Q: What are the starting sequences?

A: The target is cytidine deaminase: MDYKELAQKAIDAKSKAVATYSNFHVGSAILTKAGKIYQGANIENSSYGLTICAERTAVFTAVLDGEREFEAVAIASDLDGFCSPCGACRQVLLDLCGKDVDIVLVDSKSNLRTYKLQELIPHSFGEENLK

The starting design is a 75-residue minibinder: QSFRERLLILKAEFEYFLEYFRERGDNFYAYIAYEAIAEITFTLNNIDAFESKEYLRDFVNYMAAFADYMRAKMQ

Co-folded model of the target and the binder:
């Protein structure tokens, strides 16, 4: 699978953002193991902390459409550099997609950085309990 | 210099943004600064437990770009 198309879908999804307060746009696209792509974008509201990140809108849309197995999630923002998912999104993606899902970070020049989700999460303090 | 030193500097910058926007009643940008501080603090507290130095570099560079964004909004 070529993640360039997925990254472009994430970039395109920025136009779907409801960035009323910040005018800061993040787009996301999630690729299912079945080959479907779902887009997401940040949706802001006046309760700020209830703002829904792009990656969460993408994965929730896919889940509501019946999808349960995921290959990759791409994330693009308005800024230079490779946009990392926030802590809440890392946890949601871990729960719904698993530690081995590919996270594709897209910079302003359309360069890609691909990580396994587990690389974006520190090692568990419970590792010694597994011995 | 080290990722830890760069993140400490960035954390201080977002702490300044938080106070700046809070004092002016700009509660959404204050909240954004607060969230950035939380992400930087989490990363600092766990910095030796991340297996990828490339990810840490990408994170630091992105937070620096975000600080530039926040600074532009202070006008």
């Amino acid at each position: 699978m070529d993640y360039k198309e997925l990254a472009q879908k994430a970039i395109d999804a920025k136009s779907k953002a409801v960035a009323t307060y910040s005018n800061f746009h993040v787009g996301s696209a999630i690729l299912t193991k079945a080959g479907k792509i779902y887009q997401g974008a940040n949706i802001e509201n006046s309760s700020y902390g209830l703002t829904i990140c792009a990656e969460r809108t993408a994965v929730f849309t896919a889940v509501l459409d019946g999808e349960r197995e995921f290959e990759a999630v791409a994330i693009a923002s308005d800024l230079d550099g490779f946009c990392s998912p926030c802590g809440a999104c890392r946890q949601v993606l871990l729960d719904l997609c698993g530690k081995d899902v590919d996270i594709v970070l897209v910079d302003s020049k359309s360069n890609l950085r691909t990580y396994k989700l587990q690389e974006l999460i520190p090692h568990s303090f419970g590792e010694e309990n597994l011995k | 210099q080290s990722f830890r030193e760069r993140l400490l500097i960035l954390k201080a910058e977002f702490e300044y943004f938080l106070e700046y926007f809070r004092e002016r009643g700009d509660n959404f940008y204050a909240y954004i600064a607060y969230e950035a501080i939380a992400e930087i603090t989490f990363t600092l507290n766990n910095i030796d437990a991340f297996e990828s130095k490339e990810y840490l570099r990408d994170f630091v560079n992105y937070m620096a770009a975000f600080a530039d964004y926040m600074r532009a909004k202070m006008q």

Q: Where do they meet?

A: The binder's helix 2 runs past target Y21, S22, Y48 and R90. The following loop lies against target L120 to P122, and helix 3 covers target L79 to S84, R113 and Y115. All structures and outcomes here are computed, not measured. Each variant changes the binder's template, the best design so far.

Q: Does F28N+E39I lose or gain affinity relative to the starting template?

A: It is predicted to lose affinity. In helix 2, F28 rests against target Y21, S22, E44 and Y48, whereas asparagine reaches only Y21. Isoleucine cannot reproduce E39's salt bridge to target R90 or its hydrogen bond to the G87 backbone. Either loss could matter.

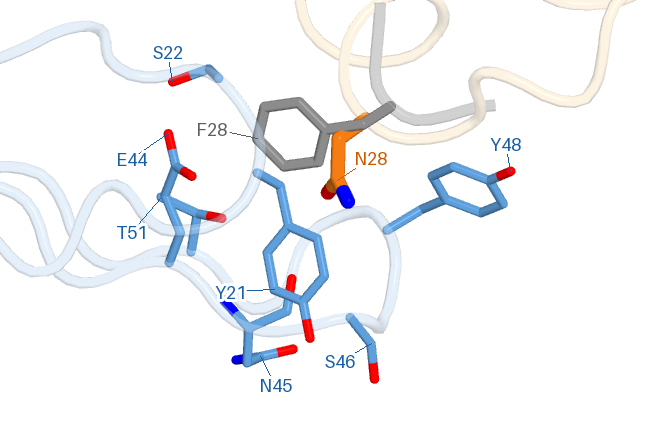
F28N near target Y21, S22 and Y48, with the old side chain gray, the new one orange and target residues blue. Throughout, dashed lines are the polar contacts of just the one model drawn; a bond that most other predictions lack is treated as absent in the text.

Q: Is F28M+F50M+Y62R+F66D a poorer binder than the template?

A: Yes, far poorer in the prediction, with no reliable placement on the target. Aromatic rings vanish all along the interface, including loop residue F50, which covers target L120 to P122. Charges replacing Y62 and F66 in helix 3 probably suit the hydrophobic target L79 badly.

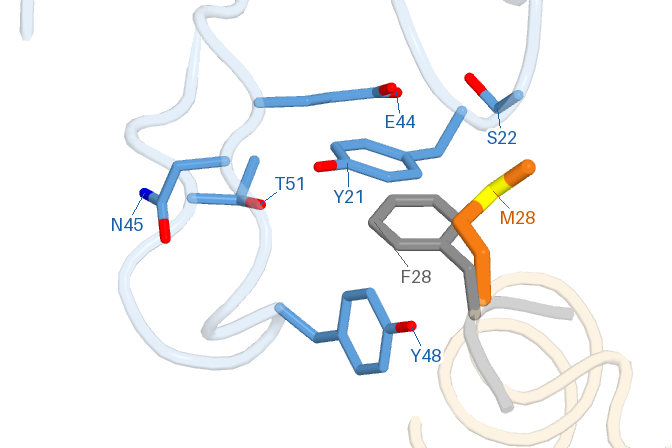
F28M, overlaid on the earlier design's pose, near target Y21 and Y48.

Q: Is the effect of F50I+Y62N on affinity positive, negative or null?

A: Strongly negative, as modelled, and the binding position is again uncertain. Y62 lies along target L79 and G81 to C83 and hydrogen-bonds to S77. Smaller side chains there and at binder position 50 plausibly leave too little surface buried.

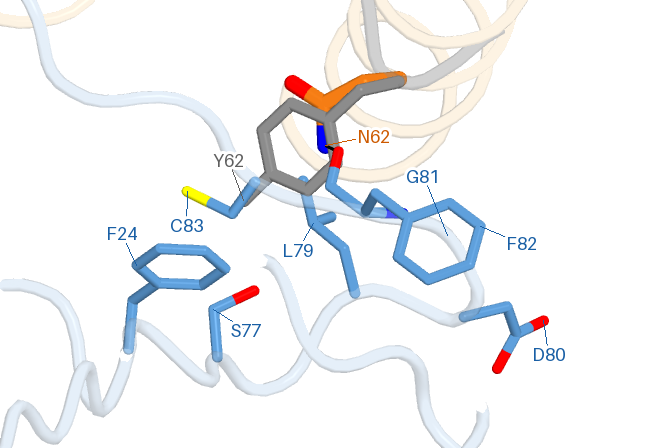
Y62N near target S77, L79, F82 and C83.

Q: Does F28K+F50I+Y55I+D58V gain or lose affinity?

A: It is expected to lose heavily, and has no dependable docked structure. Besides F28 and F50, it removes helix 3's Y55, which contacts target S84, Y115 and L120, and D58, which pairs with target R113 and hydrogen-bonds to Y115. The blame cannot be divided.

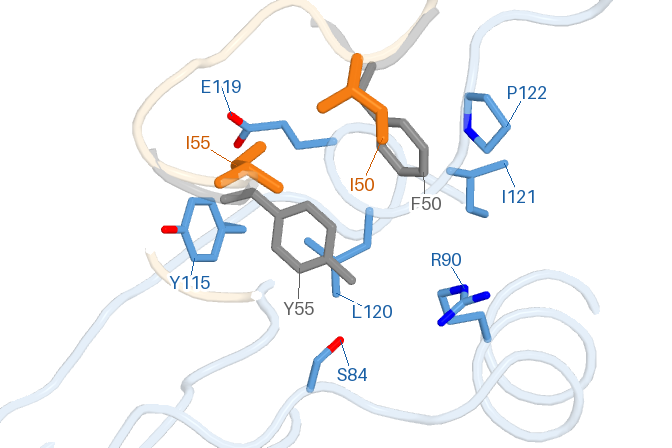
Y55I and F50I, overlaid on the earlier design's pose, near target Y115 and L120 to P122.

Q: Does E39R+F42Y+E54F+Y69R bind more poorly?

A: Yes, much more poorly by prediction, with no trustworthy pose. The binder gives up salt bridges from E39 to target R90 and from E54 to R113, and R39 might repel R90. F42 beside target P122 and Y69 beside F24 and L79 also become more polar.

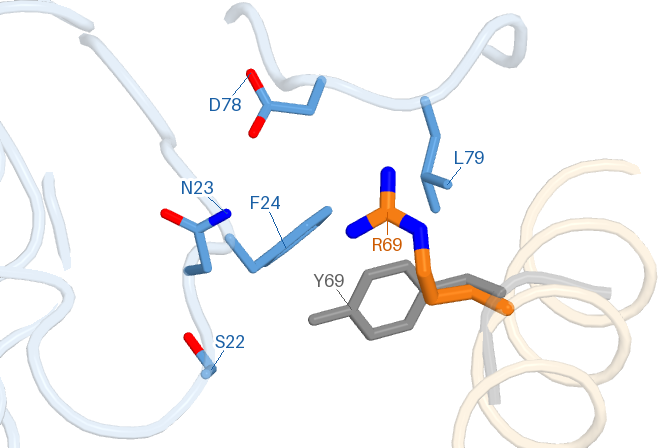
Y69R near target S22, F24 and L79.

Q: What effect does F28I+E54Q have on affinity?

A: A positive one in the model, so this becomes the template. I28 keeps target Y21 and Y48 but leaves S22 and E44. Q54, in helix 3, gives up the salt bridge yet lies against target R113 and keeps the backbone hydrogen bond to Y115. A compact hydrophobe may fit between the tyrosines better, though the contacts show no obvious gain.

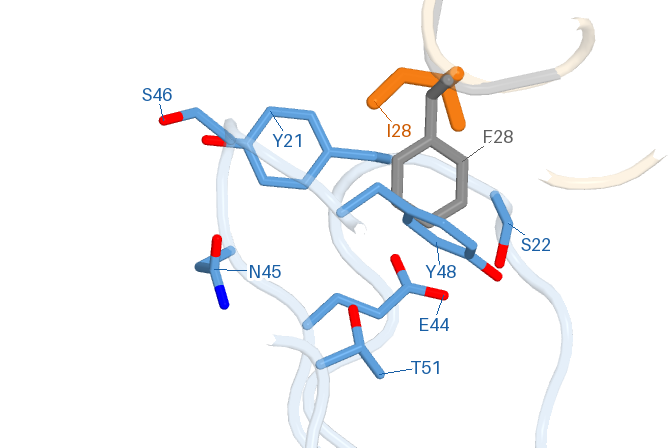
F28I near target Y21, S46 and Y48.

Q: Is affinity lost or gained with Y55H+A65V?

A: Lost, according to the prediction. H55 retains target Y115 and L120 but no longer reaches S84. Further along helix 3, V65 meets target L79 more fully than alanine does. The smaller, more polar ring at 55 may cost more than valine adds.

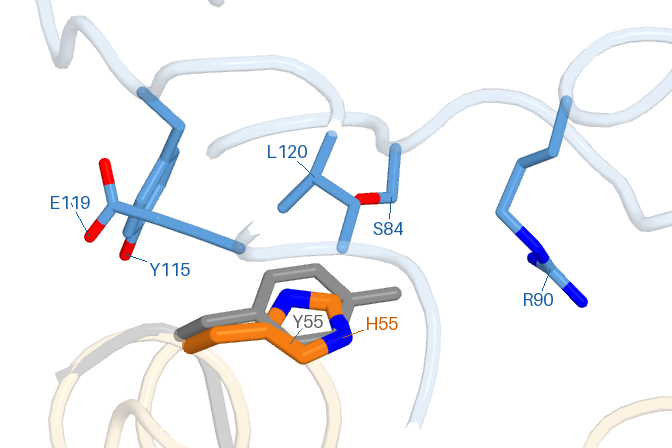
Y55H near target S84, Y115 and L120.

Q: Is E51W+S52D a weaker binder?

A: Yes, it is computed to be weaker. In this template, loop residue E51 hydrogen-bonds to target H123, while tryptophan finds no lasting partner. D52, like serine, only grazes the target. Backbone hydrogen bonds from binder A49 to target H123 and binder Q54 to target Y115 also disappear, suggesting a displaced loop.

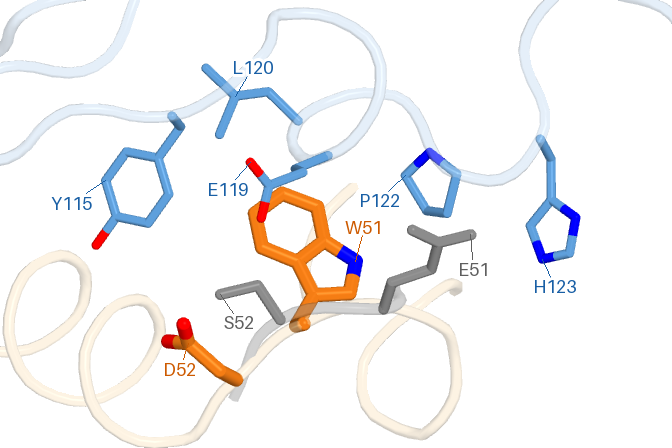
E51W and S52D near target Y115, E119 and H123.

Q: Is Y29H+Y69I positive, negative or null for affinity?

A: About null, as predicted, so the template stays. Both tyrosines, in helices 2 and 3 respectively, lose hydrogen bonds to the target S22 backbone, but I69 still covers F24 and L79. Those bonds seem dispensable, or are offset by new contacts such as binder I28 with target S46.

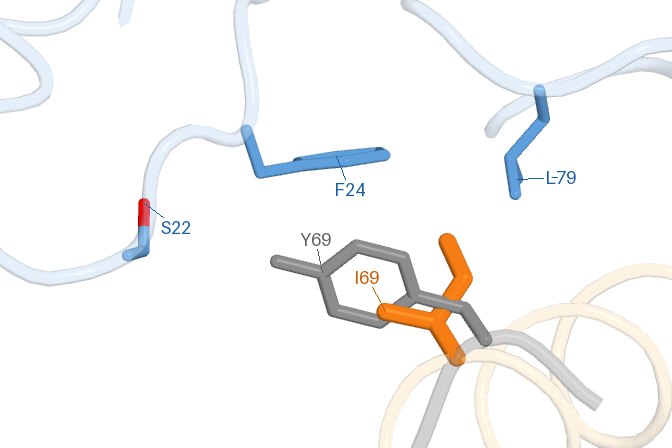
Y69I near target S22, F24 and L79.

Q: Does I28F+F50Y+S52D+Q54E lose or gain?

A: It loses predicted affinity, despite restoring the salt bridge to target R113 and position 28's contact with target S22. Y50 keeps only target P122, perhaps because its hydroxyl suits the hydrophobic L120 and I121 poorly. D52 sits near the like-charged target E119, and the hydrogen bonds to H123 go.

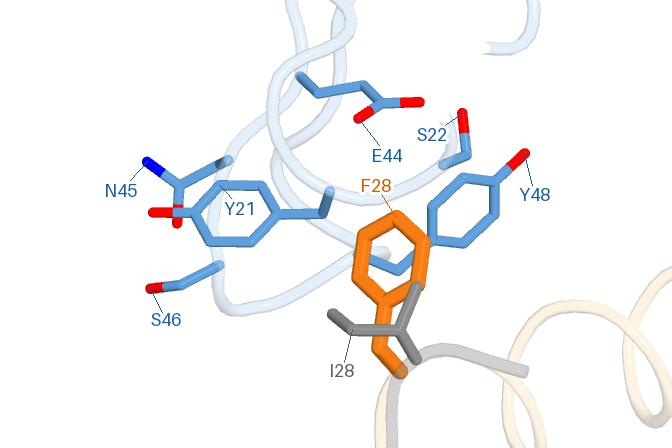
I28F near target Y21, S22 and Y48.

Q: Is I28F+F66L poorer than the template?

A: Yes, the model makes it a poorer binder. L66 contacts target L79 as phenylalanine does. F28 regains target S22 and E44, but binder I32 loses target Y48. The larger ring may disturb neighbouring packing, so touching more residues need not help.

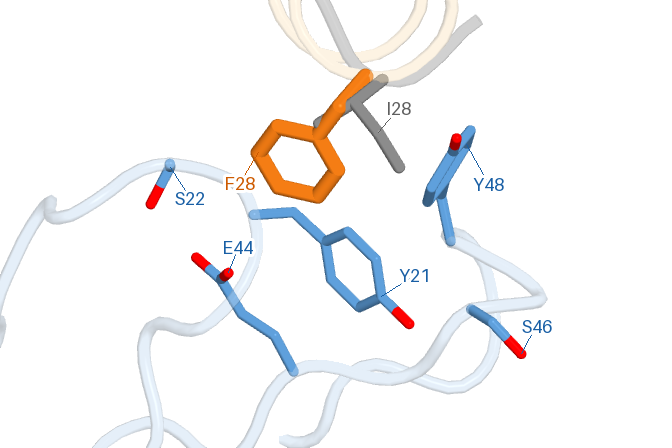
I28F near target Y21, E44 and Y48.

Q: Which way does F14Y+Y31E+A65E+F66L move affinity?

A: Upward, in the prediction, and all four changes enter the template. E31, in helix 2, stays against target Y48 and adds a hydrogen bond to the G49 backbone. E65 reaches the backbone of target D80 and G81, despite D80's negative charge. L66 only brushes target L79, and position 14, in helix 1, stays off the interface. Glutamates accepting bonds from backbone NH groups plausibly explain the gain, though neither is tested alone.

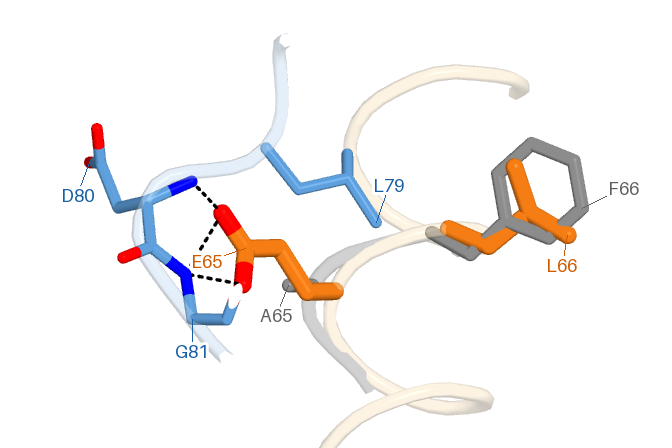
A65E and F66L near target L79, D80 and G81.

Q: Does Y29D+A49G give up affinity or add it?

A: Neither, as modelled, and the template stands. D29 loses the target S22 backbone, which binder K73 picks up. G49, at the end of helix 2, loses alanine's contact with target P122 but keeps the bond to H123, which runs between backbones and needs no side chain.

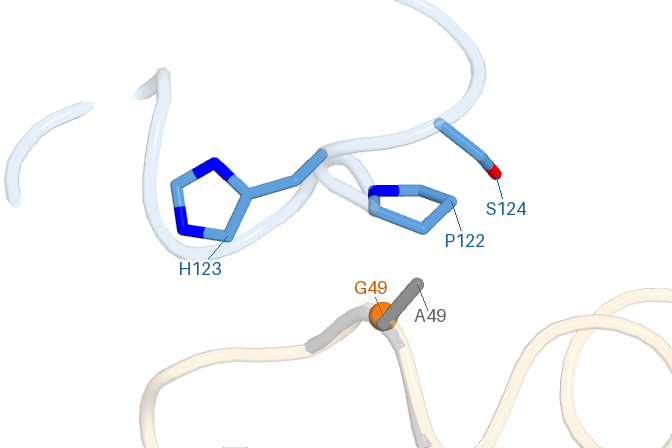
A49G near target P122, H123 and S124.

Q: Is Y34S+Y69L a poorer binder?

A: No, it is predicted to bind better and becomes the template. L69 trades the hydrogen bond to target S22 for contact with L79 alongside F24, a hydrophobic pair that should suit leucine. Position 34, in helix 2, has no stable target contact either way, but could contribute indirectly.

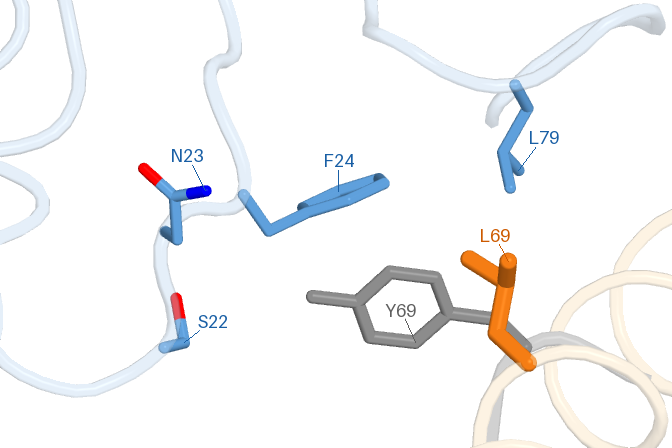
Y69L near target S22, F24 and L79.

Q: Is the effect of E35Q+E39L+E51Q+F59L positive, negative or null?

A: Sharply negative, by computation. Like isoleucine earlier, L39 forfeits the bonds to target R90 and G87, which suggests this position needs its carboxylate. Target Y48 also loses binder residues 28, 32 and 35. Q51 leaves target E119, and L59, in helix 3, stays marginal.

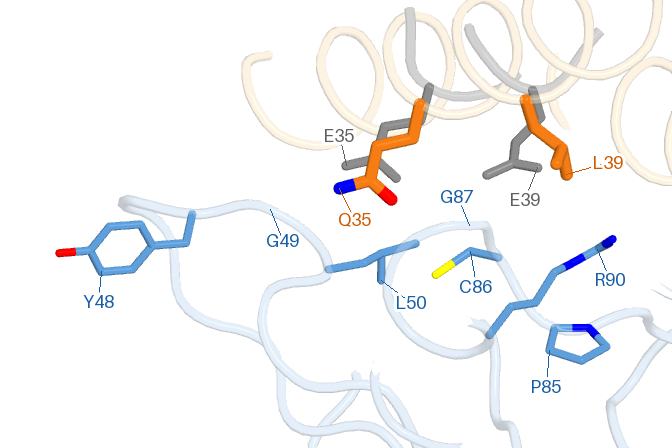
E39L and E35Q near target Y48, G87 and R90.

Q: Does I28V+Y29H+F50I+E51R gain or lose affinity?

A: The expected loss is large. V28 no longer reaches target S46 or Y48, H29 loses the bond to S22, and I50 only skims P122. R51 forms no salt bridge with target E119, and binder A49's bond to H123 breaks. Shrinking the hydrophobes at 28 and 50 is a likely cause.

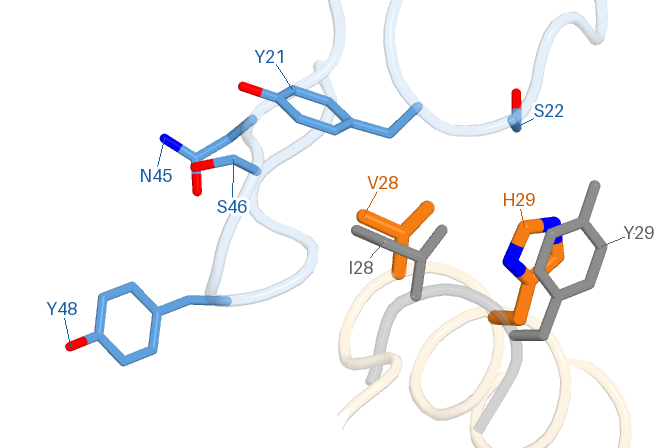
I28V and Y29H near target Y21, S22 and Y48.

Q: Does F50Y+F59K bind more weakly?

A: Yes, in the model. Tyrosine at 50 again abandons target L120 and I121. Where F59 merely grazes target S84, lysine brings positive charge near R90, and binder E39 loses target C86 and G87. Both changes plausibly hurt.

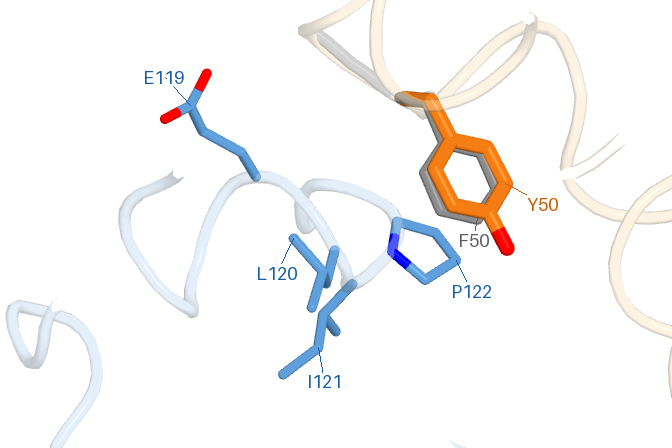
F50Y near target L120, I121 and P122.

Q: What is the effect of I28Y+Y55M on affinity?

A: Negative, as predicted. Y28 gains target S22, E44 and a hydrogen bond to T51, but leaves S46 and Y48. M55 keeps tyrosine's contacts with target Y115 and L120. Losing Y48 may outweigh the new bond, although methionine could also fit less snugly.

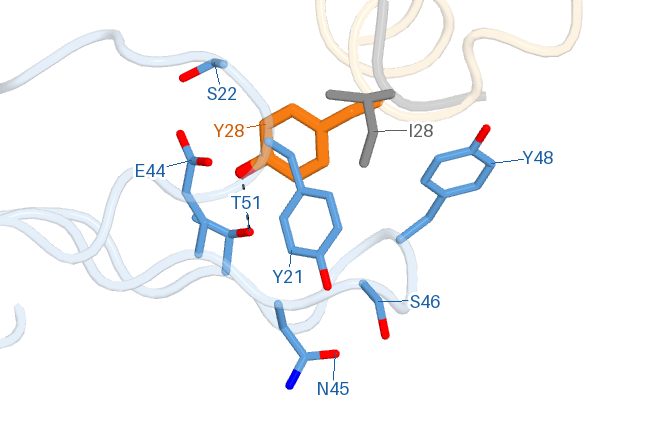
I28Y near target Y21, Y48 and T51.

Q: Does A49Y+E51S lose or gain affinity?

A: Neither, to judge from the prediction, so it is not kept. Y49 adds target S124 while retaining P122 and the backbone bond to H123. S51 removes a like charge beside target E119 but also most contact with it, and binder F42 loses target F125. These shifts may cancel.

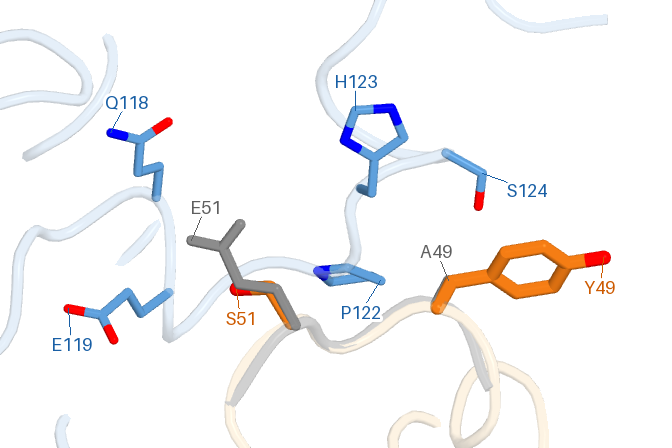
A49Y and E51S near target E119, H123 and S124.

Q: Which design is best overall?

A: The template carrying F14Y+F28I+Y31E+Y34S+E54Q+A65E+F66L+Y69L. Its predicted binding is far better than the starting design's, and its interface is modelled with confidence.

Its sequence is: QSFRERLLILKAEYEYFLEYFRERGDNIYAEIASEAIAEITFTLNNIDAFESKQYLRDFVNYMAELADLMRAKMQ

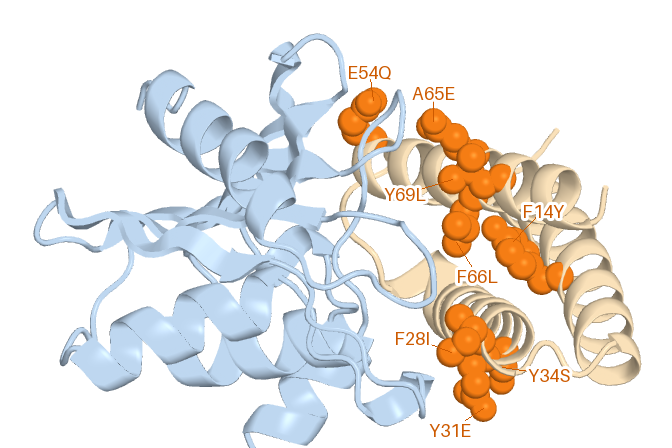
The final complex, with the target pale blue, the binder pale orange and side chains that differ from the start as orange spheres.

Q: What does this target want from a binder?

A: The predictions favor well-fitted hydrophobes: binder I28 against target Y21 and Y48, F50 across L120 to P122, and L69 against F24 and L79. They also favor keeping the binder's Y55 against target Y115 and L120, and Y62 against L79, C83 and S84.

Among polar groups, they favor binder E39 for target R90 and G87, D58 for R113 and Y115, and E65 for the D80 and G81 backbone, with E31 beside Y48 and a neutral Q54 beside R113. Binder positions 29 and 49 look tolerant, provided the backbone at 49 still reaches target H123.

The predictions disfavor replacing F50, even with tyrosine, removing E39's carboxylate, putting positive charge near target R90, and exchanging I28 for a ring or a smaller side chain. Every variant combines changes, so each single-position preference remains an inference.